Mutating an antibody against an XRE-family regulator

The target is the helix-turn-helix domain of an XRE-family DNA-binding transcriptional regulator from Bacillales, and the binder is an antibody Fv. All structures and binding changes here are computed by modelling each variant, not measured.

Target sequence: MKDNEKLTFGKLIGRLRRSKQLSQEELAYRSNIHTKTLSDIERDVYYPGVEIFVRIAKKLDISPIELFLLIKEKGILADMEKGTNDDHD

Starting design: VH: EVQLVESGGGLVQPGGSLRLSCATSGYSLTDYSIHWMRQAPGKGLEWVAGINPYDGETSHNQRFMDRFTISVDKSTSTAYMQMNSLRAEDTAVYYCARFRNSNLFSLGGPRPVWGQGTLVTVSS VL: DIQMTQSPSSLSASVGDRVTITCRASQDIVFSLNWYQQKPGKAPKLLIYYASILQSGVPSRFSGSGSGTDYTLTISSLQPEDFATYYCQQFIRKPWTFGQGTKVEIK

This is the structural model for those sequences.
Amino acid sequence: MKDNEKLTFGKLIGRLRRSKQLSQEELAYRSNIHTKTLSDIERDVYYPGVEIFVRIAKKLDISPIELFLLIKEKGILADMEKGTNDDHD
Amino acid sequence: EVQLVESGGGLVQPGGSLRLSCATSGYSLTDYSIHWMRQAPGKGLEWVAGINPYDGETSHNQRFMDRFTISVDKSTSTAYMQMNSLRAEDTAVYYCARFRNSNLFSLGGPRPVWGQGTLVTVSS
Amino acid sequence: DIQMTQSPSSLSASVGDRVTITCRASQDIVFSLNWYQQKPGKAPKLLIYYASILQSGVPSRFSGSGSGTDYTLTISSLQPEDFATYYCQQFIRKPWTFGQGTKVEIK
Repeated sequence: MKDNEKLTFGKLIGRLRRSKQLSQEELAYRSNIHTKTLSDIERDVYYPGVEIFVRIAKKLDISPIELFLLIKEKGILADMEKGTNDDHD
Repeated sequence: EVQLVESGGGLVQPGGSLRLSCATSGYSLTDYSIHWMRQAPGKGLEWVAGINPYDGETSHNQRFMDRFTISVDKSTSTAYMQMNSLRAEDTAVYYCARFRNSNLFSLGGPRPVWGQGTLVTVSS
Repeated sequence: DIQMTQSPSSLSASVGDRVTITCRASQDIVFSLNWYQQKPGKAPKLLIYYASILQSGVPSRFSGSGSGTDYTLTISSLQPEDFATYYCQQFIRKPWTFGQGTKVEIK
């Protein structure tokens, strides 16, 4: 069932966070970002910039390079090419 | 060349103690965690414990109830596992392996490199 | 703890057969799964990491797929050297846990 839904960057981040038993507040705090920023990222409102991407990956215990490899392998990178960090504005 | 070499296995009586060594070379020690796994004869694999050499943080499988403790000597690039109160059920080949250090930006990820193992036999 | 259940526990197949091994986690592991091959007397060898990414030097007949709790290792055309026991392992949360293993025998 859920395997048929499109996996997005935000959904991937949220699933990783929940599987590591972290709240949005906890991950945001550890990543030194506002909870709203993380919430917006997880809801696919916009993509993080490189610095925030690196911070989130490390606090999810994933190498940033391996997170990029995962998003490439799952087709998410192609979706990112269509959208930009400035979609929000 | 990345290498992990286990040693210190052998025959020990129930209730005894043994210290295993995992000598590492060919990579930056603090970029990776070191973990011990074991495999009883004819059985599957089981995670025992791990240590992050960067900050010294350890993790242990509670199944072993703190009978096994893990440490690392950075100056010799060697991890250790002290095994106490050994039982016949602890008879196994013990492997060390490196895994990604979660607190560092590295390419090491979940792509482990395993040693060849050292046999521990606990004979009653 | 996250329990990993492999099936089948063993199988026999002929050279050239397509072989499928499944691994089920007791909760979502978000692709955080390794597949290993182990031959008698040897350490486990990594085949696939993050559920689907082929380790360098591993033949392309090996592939991995799956999502959530259900994952699959496939050998598209079994070769004589593929006689081994195969394990899955989750790494999303400690304690890290392995499947019970699947022994693949060549007919």

Numbering runs sequentially along each chain rather than following an antibody scheme.

At the start, heavy-chain CDR-H3 lies along target K58 and D61 through E66. Light-chain F31, Y50 and I53 cover a largely hydrophobic surface that includes target L7, L12, L69 and L70. Light-chain D28, V30, I92 and R93 meet the stretch from target R15 to Q21. Each round mutates the template, meaning the best design so far, and is compared with it.

1. Going by the prediction, should heavy-chain R111Y with light-chain D28N and Y50L be avoided? Result: Yes, predicted binding drops sharply, and the template stays. In the template, light-chain D28 forms a salt bridge with target R15, light-chain Y50 rests against target I62, E66 and L70, and heavy-chain R111 only grazes target E66. Losing the charge and the aromatic ring could both matter, but the variant has no reliable pose to examine.

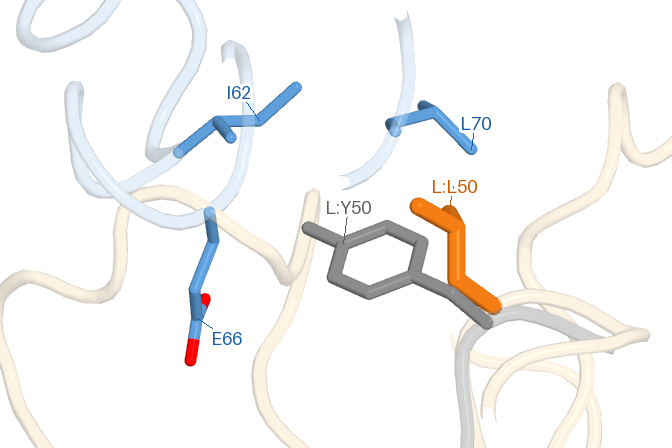
Light-chain Y50L is overlaid near target I62, E66 and L70, with the old side chain gray, the new one orange and target residues blue. Each close-up shows one of several predicted models, with close polar atoms joined by dashes; only those that persist from model to model count as bonds in the text.

2. If a variant with heavy-chain F105T and light-chain D28E and F31T were built, would it be expected to beat the template? Result: Probably not; it would fall short. Heavy-chain F105 lies against target K58 and P64, and light-chain F31 against target L7, L12, L70 and K74. Threonines offer less nonpolar surface, while light-chain E28 keeps its charge on a longer side chain. The new placement is uncertain, so no single cause stands out.

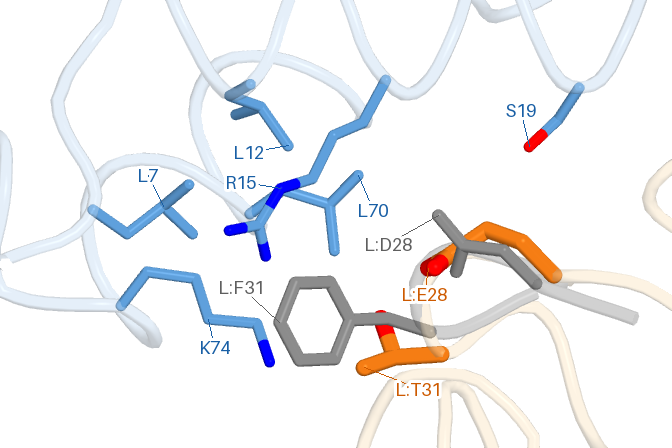
Light-chain F31T and D28E appear with target L7, L12, R15, S19, L70 and K74.

3. What happens to predicted affinity when heavy-chain G56D is introduced? Result: It holds steady, and the mutation is not kept. Neither residue at this CDR-H2 position makes lasting contact with the target, which probably explains the tolerance. Heavy-chain R100 gains a hydrogen bond to target S63, without evident benefit.

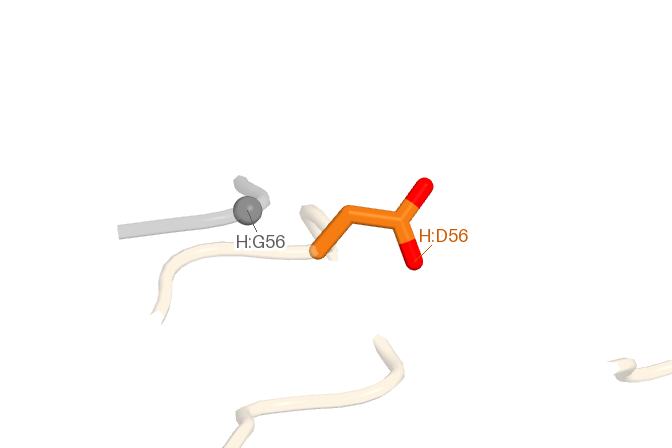
Heavy-chain G56D is shown with no target residue close enough to draw.

4. Is the binder predicted to bind better with heavy-chain F105V and R111K plus light-chain D28Q? Result: No, much worse, so the template stands. Valine shrinks the heavy-chain group that meets target K58 and P64, and glutamine removes the light-chain charge facing target R15. The lysine is a conservative change at the interface's edge. The model cannot place this variant with confidence, and the effects cannot be separated.

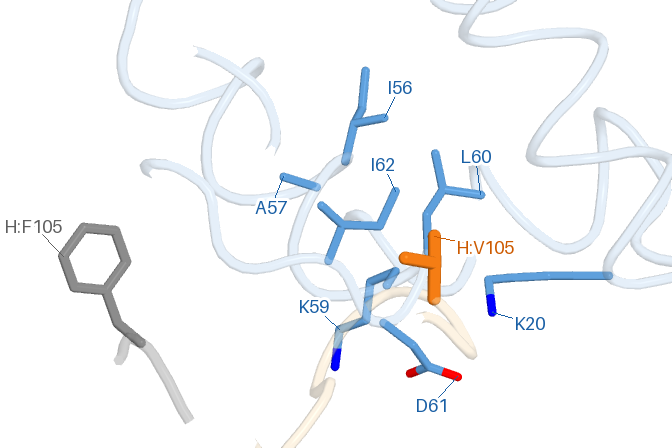
Heavy-chain F105V is overlaid near target K20, I56, A57 and K59 through I62.

5. Does light-chain I92K make the modelled association less stable? Result: Yes, far less stable, and it is dropped. This CDR-L3 isoleucine sits against target S19 and K20, with a backbone hydrogen bond to K20. No dependable pose emerges for the lysine, but it plausibly spoils that fit and brings positive charge to an already basic stretch. Here one mutation accounts for the whole loss.

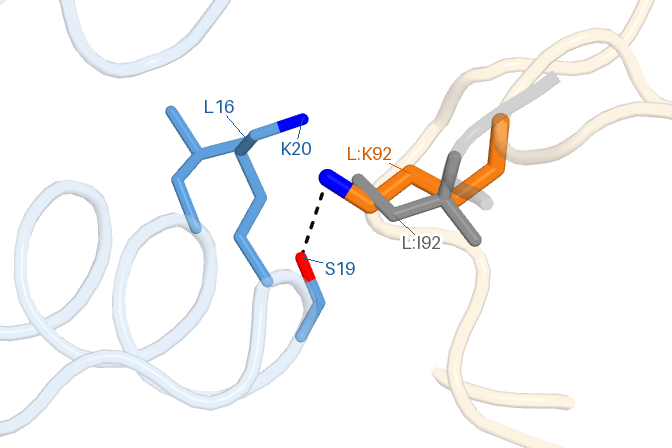
Light-chain I92K is shown beside target L16, S19 and K20.

6. What binding outcome is expected for heavy-chain R111H with light-chain F31D and R93T? Result: Likely comparable to the template, which is retained. The pose shifts, and light-chain D31 trades the ring's hydrophobic contacts for a salt bridge with target K74. Light-chain T93 meets target K20 instead of S19 and Q21, and heavy-chain H111 makes no steady contact. Light-chain Y50 gains a hydrogen bond to target E66, which heavy-chain R100 now also touches. The gains may offset the losses.

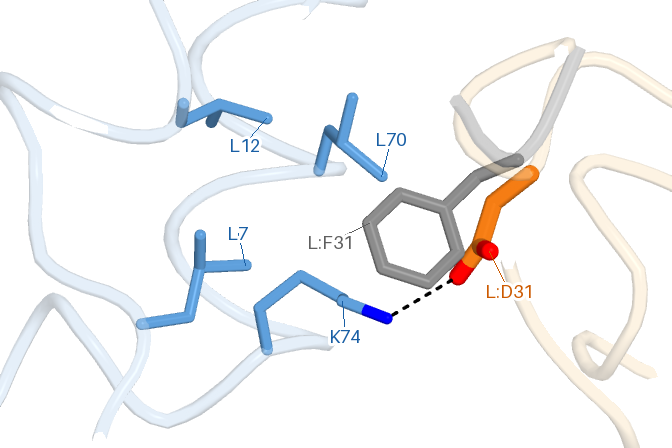
Light-chain F31D appears with target L7, L12, L70 and K74.

7. Do the predictions argue for avoiding heavy-chain S106I with light-chain Y50T and R93P? Result: Yes, predicted binding falls steeply, and the template is unchanged. Threonine cannot span target I62, E66 and L70 as light-chain Y50 does, and proline may distort CDR-L3, where R93 hydrogen-bonds to the backbone of target S19. Heavy-chain S106 only brushes target S63. With no trustworthy pose, these remain possible explanations.

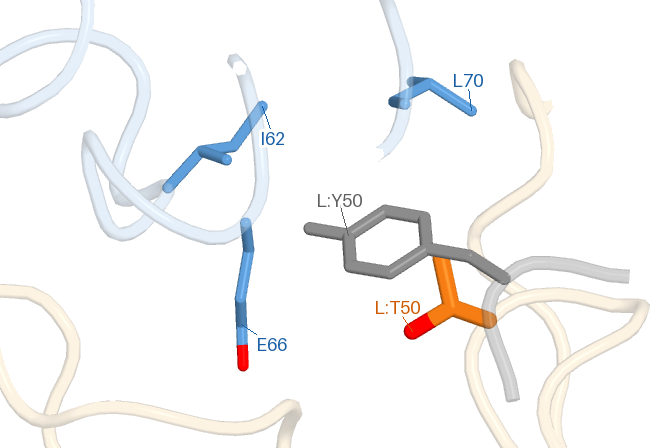
Light-chain Y50T is shown with target I62, E66 and L70.

8. Would a variant with heavy-chain G109D and light-chain D28Y and F31Y be expected to outdo the template? Result: Probably not; it would fall far short. Heavy-chain G109 makes a backbone hydrogen bond to target E66, so aspartate could bring like charges together. Light-chain Y28 cannot form a salt bridge with target R15, and light-chain Y31 adds a hydroxyl near target leucines. The modelled complex is too uncertain to tell these effects apart.

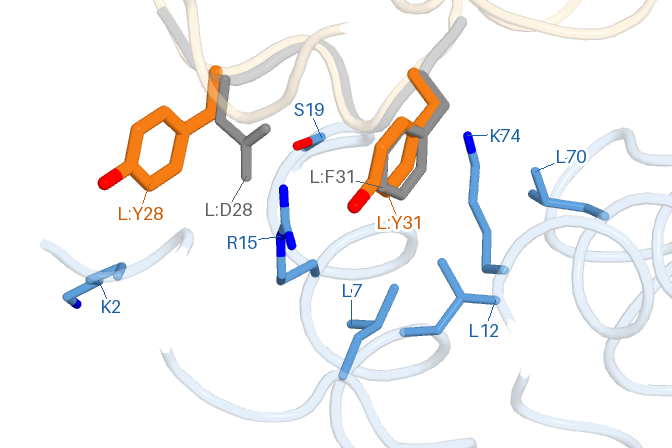
Light-chain F31Y and D28Y are overlaid near target K2, L7, L12, R15, S19, L70 and K74.

9. How does predicted affinity respond to heavy-chain G109V? Result: It rises, and this variant becomes the template. The backbone hydrogen bond to target E66 disappears, and valine makes no steady contact itself. The pose shifts: heavy-chain R100 settles against target E66, and heavy-chain L104 against target V54 and P64. Heavy-chain S102 leaves target D61, and light-chain F31 leaves target L12. The benefit seems indirect, perhaps because valine restricts a loop that glycine leaves flexible.

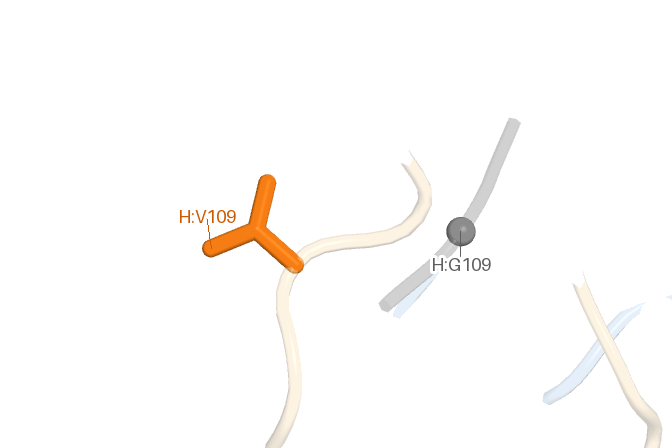
Heavy-chain G109V is shown in overlay, with no target residue within drawing range.

10. Does the modelled binder bind better with heavy-chain N101S? Result: No, about the same, so the template keeps its asparagine. That CDR-H3 residue skims target S63 and E66, while serine skims only S63. Elsewhere, heavy-chain V109 replaces P110 against target L69, light-chain Y50 regains target I62, and heavy-chain L104 loses target P64. These exchanges appear to cancel.

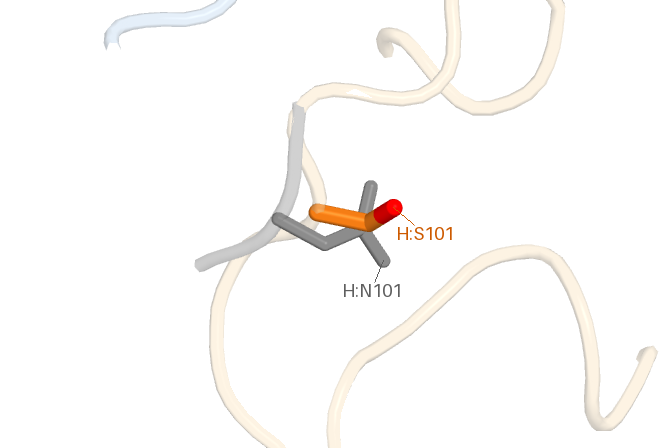
Heavy-chain N101S is shown with no target residue near enough to include.

11. Do heavy-chain S102P, F105E and P110L destabilize the predicted association? Result: No, it becomes more stable, and all three carry forward. In this template, heavy-chain S102 and F105 lack steady contacts. Now P102 rests on target D61, and E105 just reaches target K58. Heavy-chain L110 exchanges packing against target E66 and L69 for a backbone hydrogen bond to E66, plausibly through the amide hydrogen that proline lacks. Heavy-chain G108 also hydrogen-bonds to target S63, and light-chain F31 and Y50 recover target L12 and I62, respectively, though heavy-chain L104 loses its packing. No one mutation can take the credit.

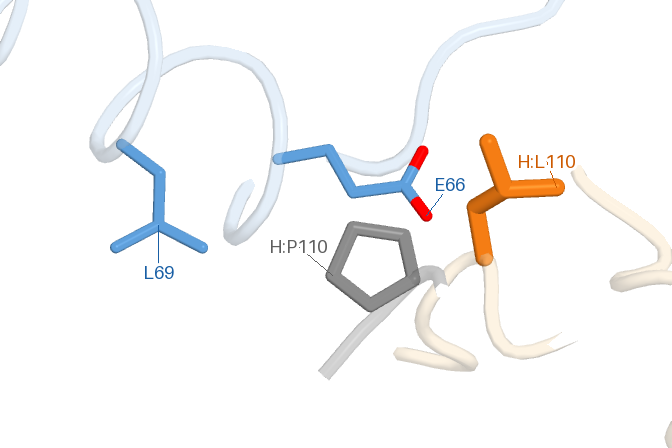
Heavy-chain P110L appears beside target E66 and L69.

12. How is heavy-chain R100P expected to bind relative to the template? Result: Likely worse, so it is set aside. The arginine forms a salt bridge with target E66, hydrogen-bonds to the backbone of target D61 and lies against target I62. Proline keeps only packing against E66, and the backbone hydrogen bonds from heavy-chain G108 and L110 vanish. Despite some new packing nearby, the loop seems to benefit from arginine's reach and hydrogen-bond donors.

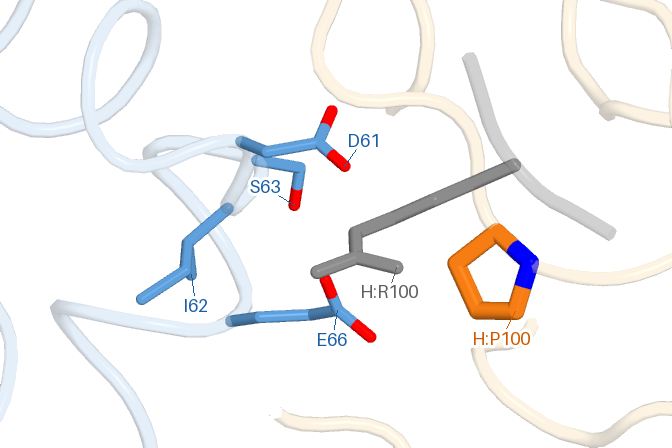
Heavy-chain R100P is shown with target D61, I62, S63 and E66.

13. On predicted binding, should heavy-chain G108E with light-chain F31Y and Y49E be avoided? Result: Yes, it drops, and the template stays. Light-chain Y49, a framework residue, grazes target L69, whereas glutamate sits close to target E66 and probably repels it. Heavy-chain E108 loses the backbone hydrogen bond to target S63, and heavy-chain L110 loses its bond to E66. Light-chain Y31 keeps the phenylalanine's contacts, making the glutamates the likelier causes.

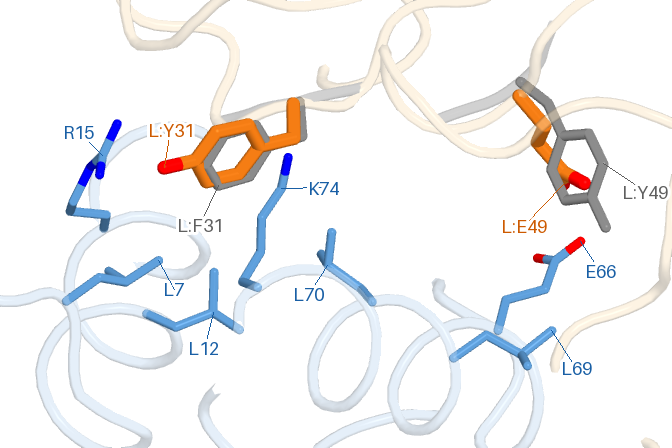
Light-chain F31Y and Y49E appear with target L7, L12, R15, E66, L69, L70 and K74.

14. If built, would heavy-chain E105S with light-chain Y50D and S52N be expected to surpass the template? Result: Probably not; it would trail far behind. Light-chain Y50 now both packs against the target and hydrogen-bonds to its E66, so aspartate would remove the ring and set acid against acid. Heavy-chain E105 and light-chain S52 only brush target K58 and K74, respectively. Y50D is the natural suspect, though no reliable pose confirms it.

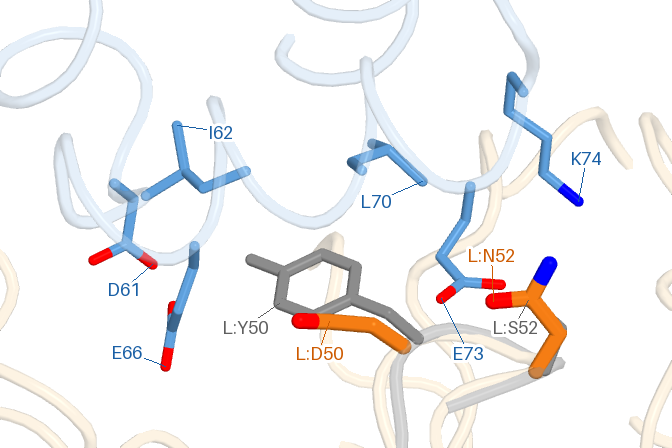
Light-chain Y50D and S52N are overlaid near target D61, I62, E66, L70, E73 and K74.

15. What happens to predicted affinity with heavy-chain R100K and light-chain S52Y and R93N? Result: It falls sharply, and none is kept. Although still positive, heavy-chain K100 only skims target S63 and E66. Hydrogen bonds from heavy-chain G108 and L110 and light-chain Y50 disappear. Light-chain N93 bonds to the backbone of target S19 but gives up the arginine's packing along target S19 to Q21. Light-chain Y52 gains contacts with target E73 and K74, apparently too little to compensate.

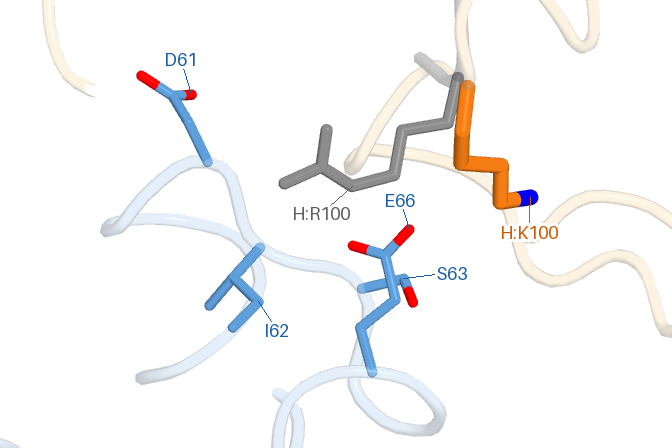
Heavy-chain R100K is shown with target D61, I62, S63 and E66.

16. Is binding predicted to be better with heavy-chain Y32F, L104A and R111G? Result: Yes, better, and this variant becomes the template. Heavy-chain position 32 in CDR-H1 and position 111 make no steady contact before or after, and A104 grazes target S63 where L104 grazed K58. Heavy-chain R100 gives up its bonds to target D61 and E66 and hydrogen-bonds to target S63, which heavy-chain G108 releases. Heavy-chain P102 gains target K58. Smaller side chains may let CDR-H3 settle, but the contacts do not clearly explain the gain.

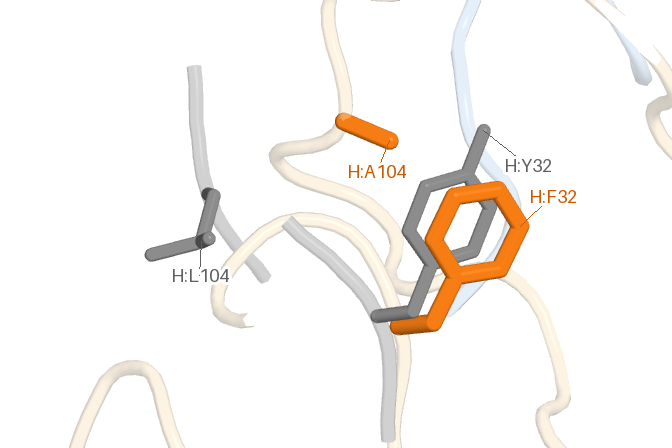
Heavy-chain L104A and Y32F are shown in overlay, with no target residue close enough to draw.

17. Does heavy-chain T58K weaken the modelled association? Result: No, stability is about the same, and the template is retained. Neither threonine nor lysine at this CDR-H2 position steadily touches the target, so the added charge probably has nothing to act on.

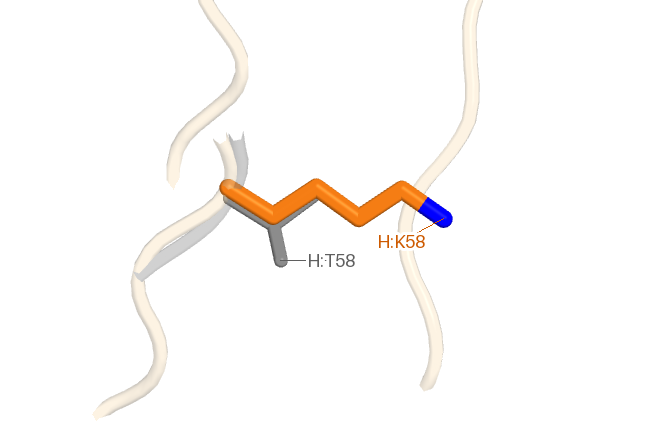
Heavy-chain T58K is shown with no target residue within drawing range.

The best design comes from round 16, with a confidently modelled interface and much better predicted binding than the start. It carries heavy-chain Y32F, S102P, L104A, F105E, G109V, P110L and R111G, and an unchanged light chain.

Final design: VH: EVQLVESGGGLVQPGGSLRLSCATSGYSLTDFSIHWMRQAPGKGLEWVAGINPYDGETSHNQRFMDRFTISVDKSTSTAYMQMNSLRAEDTAVYYCARFRNPNAESLGVLGPVWGQGTLVTVSS VL: DIQMTQSPSSLSASVGDRVTITCRASQDIVFSLNWYQQKPGKAPKLLIYYASILQSGVPSRFSGSGSGTDYTLTISSLQPEDFATYYCQQFIRKPWTFGQGTKVEIK

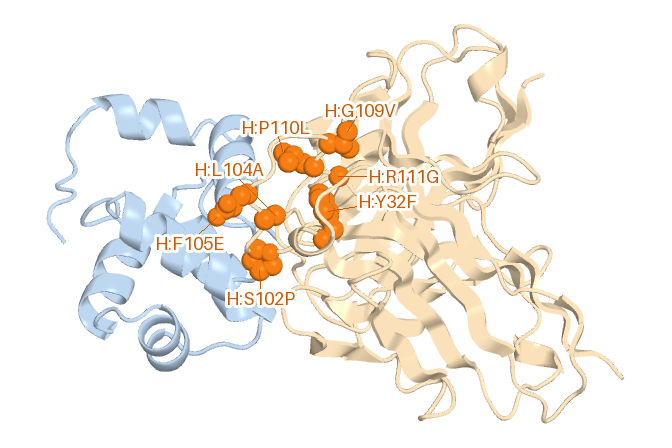
The whole final complex shows the target in pale blue, the binder in pale orange and the side chains that differ from the start as orange spheres.

Against this target, the predictions favor keeping the light-chain contacts and adjusting CDR-H3. Facing target R15 to Q21, they favor acidic light-chain D28, nonpolar V30 and I92, and the long side chain of R93. Over the hydrophobic surface and target E66 to K74, they favor aromatic light-chain F31 and Y50, with nonpolar I53 alongside. Every variant that changes light-chain D28 or Y50 fares worse, though always with other mutations present, while F31D is tolerated in one combination.

On the heavy chain, the predictions favor arginine at 100 against target S63 and E66, and valine at 109, which seems to act through loop shape. Proline at 102, against target K58, D61 and I62, arrives as part of a favorable group. The CDR-H2 mutations tried make little difference. The clearest things to avoid are lysine at light-chain 92 and proline at heavy-chain 100, with weaker evidence against acidic side chains near target E66.